Interviewer: A leucine on one helix of the target lies right against the binder's sheet. The target is an NAD(P)H azoreductase from Actinomycetes: MTRAAPRDCRAPRPSPARTATGTTSSAFTPGLVGDDGVIRGPAGQGRAAVVAQDDIADAATAVLTHAPEHAGATYDLTGPQSLTFDEIAAVLTTATGRTITYRPETDEEAYRSRASYGAPDWQLDAWVSTYTAVAAGELDGADDAVPRLTGRPATPLADVVR

The starting design is a 92-residue minibinder: QRFFFRISEKVVERLKEAAEEAEKAGLEIDVSDEDDDEDYPDIAGFADPDGFDDDDDSFSVRTLTLTIKRHGKEYTAYLRVISSGVFRIDVE

Predicted complex (target, then binder):
């Protein structure tokens, strides 16, 4: 393993899949889906109630314009569906016409699969912990804060990425 | 791959526009995107990695502070991405 520095050979270019969304969801940015159409990470069968960025903006606007009514409150903003990464991949497949799948990894595999990016250890930890938080259920559970604040249903992922 | 948990520049822009509109109705609102909120460490897991995204979101942040003054009273709200990745609004 003594060839040229891995950083020179990393594949850092933007994912083609980033062009599939008209509005970036809080859960999805370019780079989620590898060039091979695979989302990789140690999320297991964990669920995330992914929330649209426009829903975040609408909820915050409602608080902003009616602040006395919300004094002392805390709102956790979620989308309407708590999804596994298999389900997320299926939504993205339908939205893009590209086959997108989820490949669960162990923690060790996740560090190994990201090693070629040449990132410092803290960056690898940050990337991997995003998925392990999902595996631990930390983002599981849809909450009704968005509809309570905005007066409308939260936006499902399929409607964000179409 | 780290990408889930950031407040996008478009959210910031939308909130600043909403603040401008509310000022026409007599509210005084300030939207601050200062990225030196010491309660939230600068962890790349909560923002897009540089070099993976050709989006110009150098403006991507973890906390927006909303200061609202109405009828002589002041309210502060925070829109945050907390360490678990949850988007949270706290109103004082």
């Amino acid at each position: 393993m003594t060839r040229a520095a891995p950083r020179d050979c990393r594949a850092p270019r933007p994912s083609p899949a980033r062009t599939a969304t008209g509005t970036t969801s809080s859960a999805f940015t370019p780079g989620l889906v590898g060039d091979d159409g695979v989302i990789r990470g140690p999320a297991g069968q964990g669920r995330a109630a992914v929330v649209a960025q426009d829903d975040i903006a609408d909820a915050a606007t409602a608080v902003l314009t009616h602040a006395p009514e919300h004094a002392g409150a805390t709102y956790d903003l979620t989308g309407p569906q708590s999804l596994t990464f298999d389900e997320i991949a299926a939504v993205l497949t339908t939205a893009t016409g590209r086959t997108i799948t989820y490949r669960p990894e162990t923690d060790e595999e996740a560090y190994r699969s990201r090693a070629s990016y040449g990132a410092p250890d803290w960056q690898l930890d940050a990337w991997v912990s995003t998925y392990t938080a999902v595996a631990a259920g930390e983002l599981d559970g849809a909450d009704d804060a968005v509809p309570r604040l905005t007066g409308r249903p939260a936006t499902p992922l399929a409607d964000v990425v179409r | 791959q780290r990408f889930f948990f950031r407040i996008s520049e478009k959210v910031v822009e939308r909130l600043k526009e909403a603040a401008e509109e509310a000022e026409k109705a007599g509210l005084e609102i300030d939207v601050s995107d200062e990225d030196d909120d010491e309660d939230y460490p600068d962890i790349a897991g909560f923002a897009d990695p540089d070099g993976f995204d050709d989006d110009d979101d150098s403006f991507s942040v973890r906390t927006l502070t909303l200061t609202i003054k109405r009828h002589g009273k002041e309210y502060t709200a925070y829109l945050r991405v907390i360490s678990s990745g949850v988007f949270r609004i706290d109103v004082e």

How do they meet?

Designer: That leucine is Leu64. The binder's first helix and sheet cover the helix carrying it, while the binder's fourth strand pairs with the target's backbone from Gly72 to Leu77. All structures and outcomes here are computed predictions, untested by experiment.

Interviewer: Is my colleague right that the binder mutation Leu15Arg weakens binding?

Designer: Yes, predicted binding is far worse. Leu15, on the binder's helix, rests against the target's Ala60 and Thr61. With arginine, no reliable complex emerges, probably because a long, charged side chain suits this largely nonpolar patch poorly.

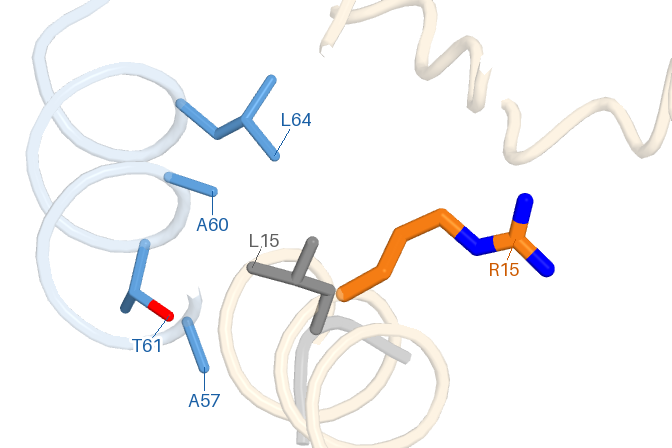
Leu15Arg near the target's Ala60, Thr61 and Leu64, with the old side chain gray, the new one orange and target residues blue. These views use one predicted model apiece and draw its polar contacts as dashes; the description keeps to bonds found in a majority of the models.

Interviewer: Is Ala77Tyr + Val91Ile + Glu92Arg an improvement?

Designer: No, it is a large predicted regression, with no dependable placement. The binder's Ala77 only grazes the target's Val63, and Glu92 brushes Ala71 and Gly72. Val91, on the pairing strand, sits against the target's His70 and Ala71 and hydrogen-bonds to its backbone. Larger side chains may crowd the interface, but no single mutation can be blamed.

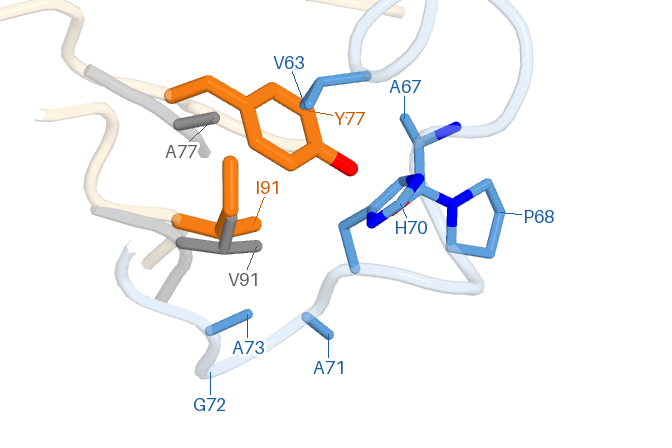
Val91Ile and Ala77Tyr near the target's Val63, His70 and Ala71.

Interviewer: Should Ala44Ser be carried forward?

Designer: It is optional, as predicted binding is unaffected, and alanine stays. This binder loop residue skims the target's Gln123, and serine finds no steady partner, although the binder shifts.

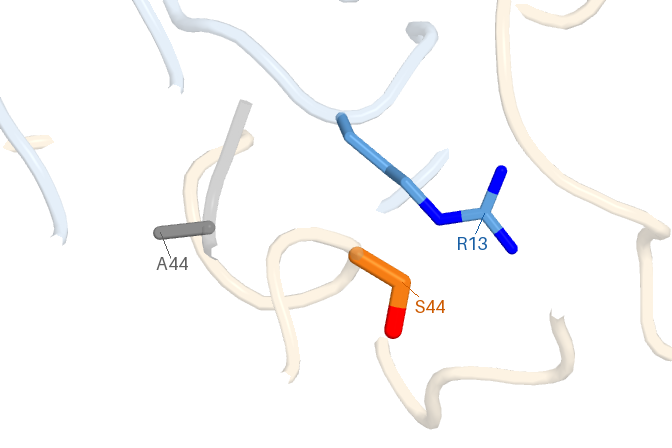
Ala44Ser near the target's Arg13, with the old binder laid onto the new pose.

Interviewer: Would you anticipate weaker binding from Gln1Arg?

Designer: No, I expect comparable binding. The binder's first residue hardly reaches the target's Trp127, and arginine makes no lasting contact. Gains and losses elsewhere seem to cancel.

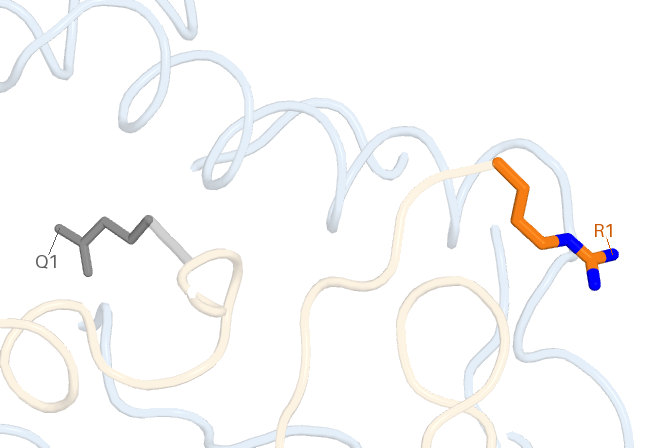
Gln1Arg, with the old binder laid onto the new pose and no target residue close enough to draw.

Interviewer: Does Leu15Val + Phe87Leu + Arg88Met reduce affinity?

Designer: Yes, predicted affinity falls sharply. The shorter Val15 only brushes the target helix. On the pairing strand, Leu87 keeps the target's Ile56 and the backbone bond to Leu77, trading side-chain contact with Ser26 for Leu77. Met88 still lies against the target's Thr74 but, being uncharged, loses the salt bridge to Asp76. This variant alone cannot separate those effects.

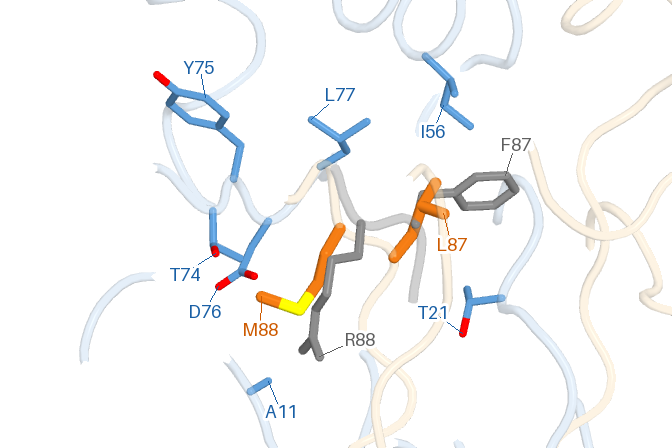
Phe87Leu and Arg88Met near the target's Ile56, Thr74, Asp76 and Leu77.

Interviewer: My colleague thinks Arg88Met alone binds more poorly than the best design so far. Do you agree?

Designer: Yes, it is predicted to be far worse, with no trustworthy pose. Both variants carrying Met88 fare badly, which suggests that the arginine's charge pairing with the target's Asp76 helps secure the strand.

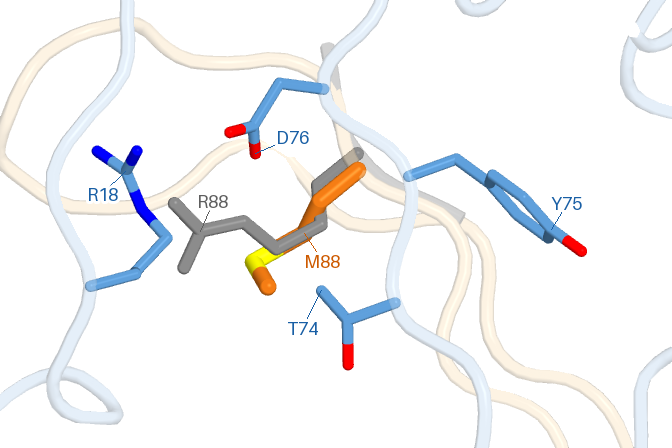
Arg88Met near the target's Thr74, Tyr75 and Asp76.

Interviewer: Does Ile29Val improve binding?

Designer: Yes, in the prediction, and it becomes the best design so far. Either side chain, on the binder's first strand, touches the target's Leu64. The binder shifts, bringing its Val31 onto Leu64 and Arg70 onto Pro68, while contacts with the target's Ser26, Tyr117 and Glu138 go. Removing one carbon may let the sheet settle better against the helix.

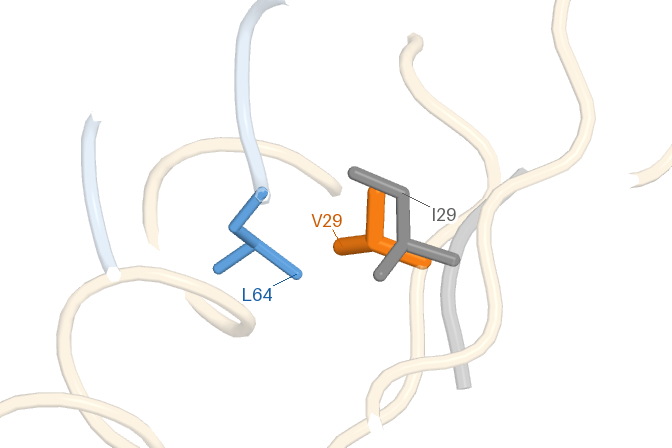
Ile29Val beside the target's Leu64.

Interviewer: Should Lys10Arg + Ala44Gly + Leu79Glu be added to that?

Designer: No, predicted binding suffers badly, and no convincing complex forms. The binder's Lys10 makes a salt bridge with the target's Asp54, Ala44 has no steady partner, and Leu79, on the third strand, leans on the target's Ile56. I suspect the charge placed against that isoleucine, but the mutations come together.

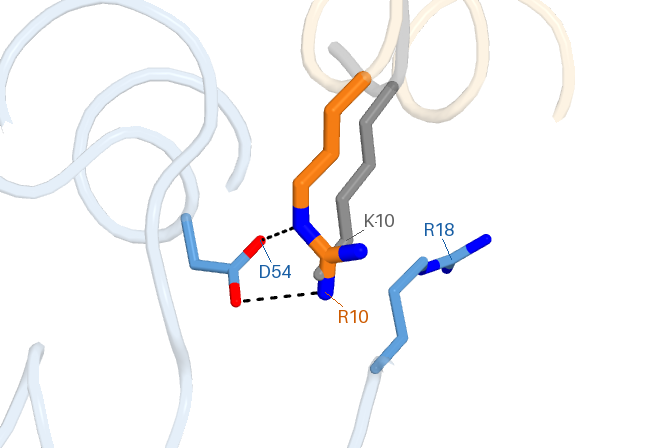
Lys10Arg near the target's Arg18 and Asp54.

Interviewer: Would you expect Asp48Asn to bind less well?

Designer: No, the prediction is about level, so it is left out. Asp48, in a binder loop, grazes the target's Pro30 and Gly31. Asparagine hydrogen-bonds to the backbone of Gly31 and Leu32, but new bonds do not guarantee a gain.

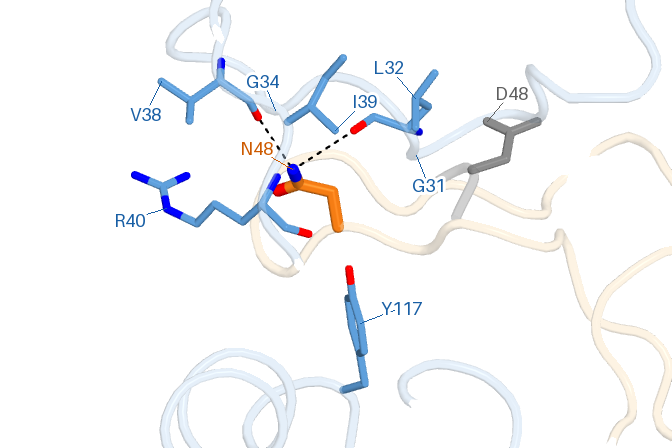
Asp48Asn near the target's Gly31 and Leu32, with the old binder laid onto the new pose.

Interviewer: Does Phe59Tyr lower affinity?

Designer: No, modelled affinity holds steady, and phenylalanine stays. This binder loop residue only skims the target's Arg10 and Arg13, and the added hydroxyl finds no regular partner.

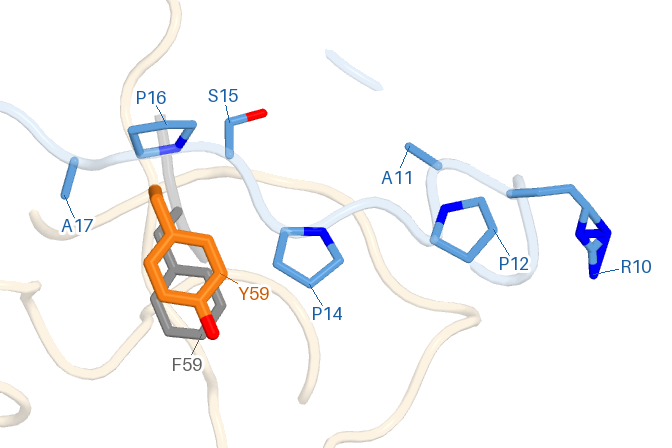
Phe59Tyr near the target's Arg10, Ala11 and Pro12.

Interviewer: Is my colleague right that Phe4Leu + Arg70Lys + Phe87Val binds more poorly?

Designer: No, it is predicted to bind more strongly and becomes the best design so far. In the binder's opening loop, Phe4 brushes the target's Ala27, whereas Leu4 settles against Phe85. Lys70, on the second strand, keeps the target's Pro68 but loses a hydrogen bond to the backbone of Thr65. Val87 retains the target's Ile56 and the backbone pairing, swapping side-chain contact with Val51 for Leu77. Valine generally suits strands, but the credit belongs to the set.

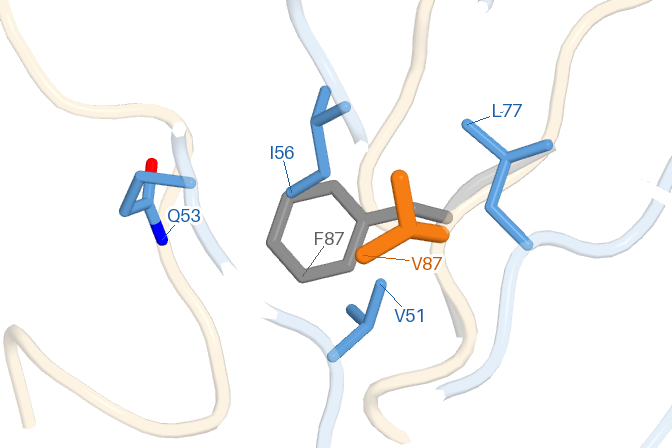
Phe87Val near the target's Val51, Ile56 and Leu77.

Interviewer: Is Val87Ile an improvement on that?

Designer: No, predicted binding is neither better nor worse, so valine stays. Both touch the target's Ile56 and Leu77 and keep the backbone bond, suggesting room for either branched side chain.

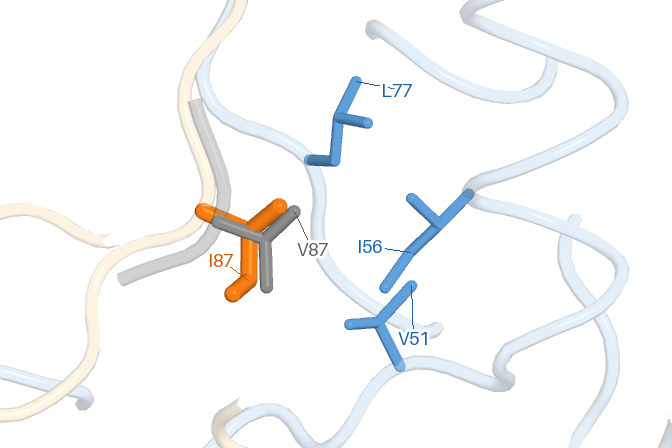
Val87Ile near the target's Val51, Ile56 and Leu77.

Interviewer: Should Asp35Tyr go in?

Designer: It is optional, with predicted binding unchanged, and it is not kept. Neither residue in this binder loop engages the target steadily. The binder's Phe3 and Leu4 lose their contacts with Thr29 and Phe85 at no evident cost.

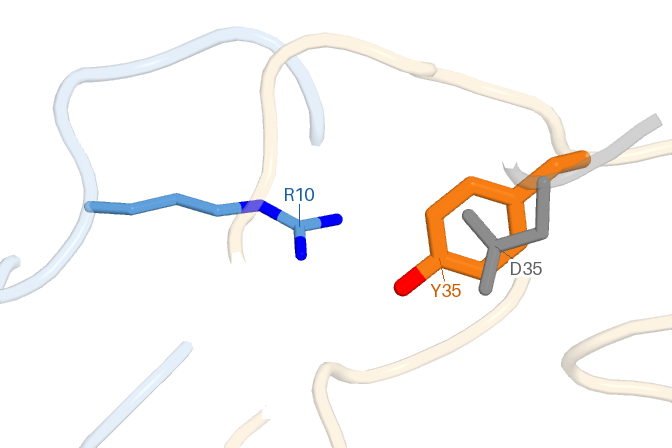
Asp35Tyr near the target's Arg10.

Interviewer: Would you anticipate weaker binding from Phe3Trp + Phe52Tyr + Val86Arg?

Designer: No, comparable binding is expected, and none is kept. The binder's Trp3 loses the target's Thr29, and loop position 52 has no steady partner either way. On the pairing strand, Val86 touches the target's Asp76 and Leu139. Arginine keeps Leu139, forms a salt bridge with Asp76 and hydrogen-bonds to the backbone of Glu138 and Asp140. Losses may offset those additions.

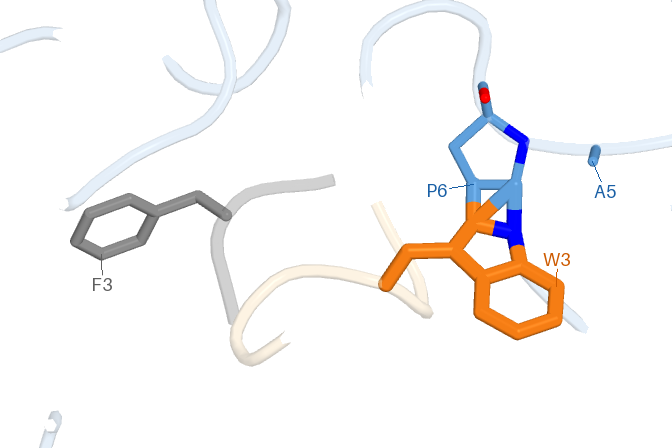
Phe3Trp near the target's Ala5 and Pro6, with the old binder laid onto the new pose.

Interviewer: Does Leu79Trp reduce affinity?

Designer: Yes, predicted affinity drops steeply, and no reliable pose remains. The binder's Leu79 fits against the target's Ile56, where tryptophan is probably too bulky. Together with the glutamate variant, this suggests that the position needs a modest nonpolar side chain.

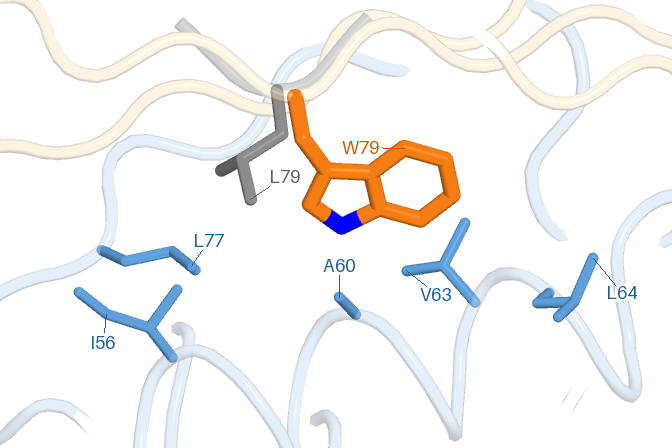
Leu79Trp near the target's Ile56, Ala60, Val63, Leu64 and Leu77.

Interviewer: Which design is best overall?

Designer: The one carrying Phe4Leu + Ile29Val + Arg70Lys + Phe87Val, which has a confidently modelled interface and better predicted binding than the start: QRFLFRISEKVVERLKEAAEEAEKAGLEVDVSDEDDDEDYPDIAGFADPDGFDDDDDSFSVRTLTLTIKKHGKEYTAYLRVISSGVVRIDVE

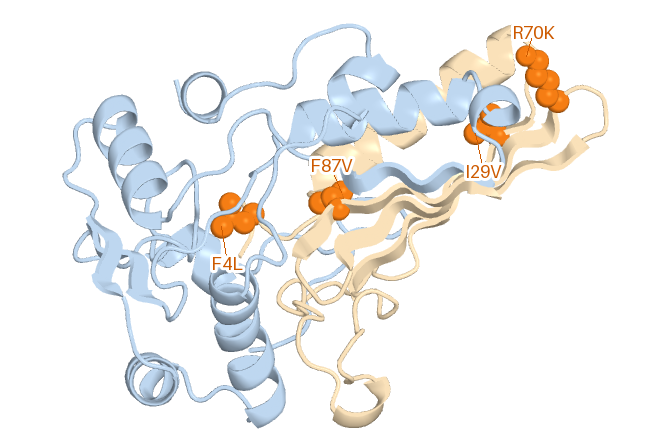
The final complex, with the target pale blue, the binder pale orange and side chains that differ from the start as orange spheres.

Interviewer: What does this target want from a binder?

Designer: The predictions favor modest nonpolar side chains over its helix: the binder's Leu15 on Ala60, Leu79 on Ile56, and Val29, Leu66 and Ile68 around Leu64. They also favor a strand paired with the target's backbone through binder positions 87, 89 and 91, with valine or isoleucine at 87 and arginine at 88 facing Asp76. The binder's Lys10 and Arg14 meet the target's acidic Asp54 and Asp58, though neither is tested alone.

The predictions argue against charge at binder position 15, bulk and probably charge at 79, and giving up the salt bridge at 88. Mutating loop residues that scarcely reach the target, on their own, brings little either way.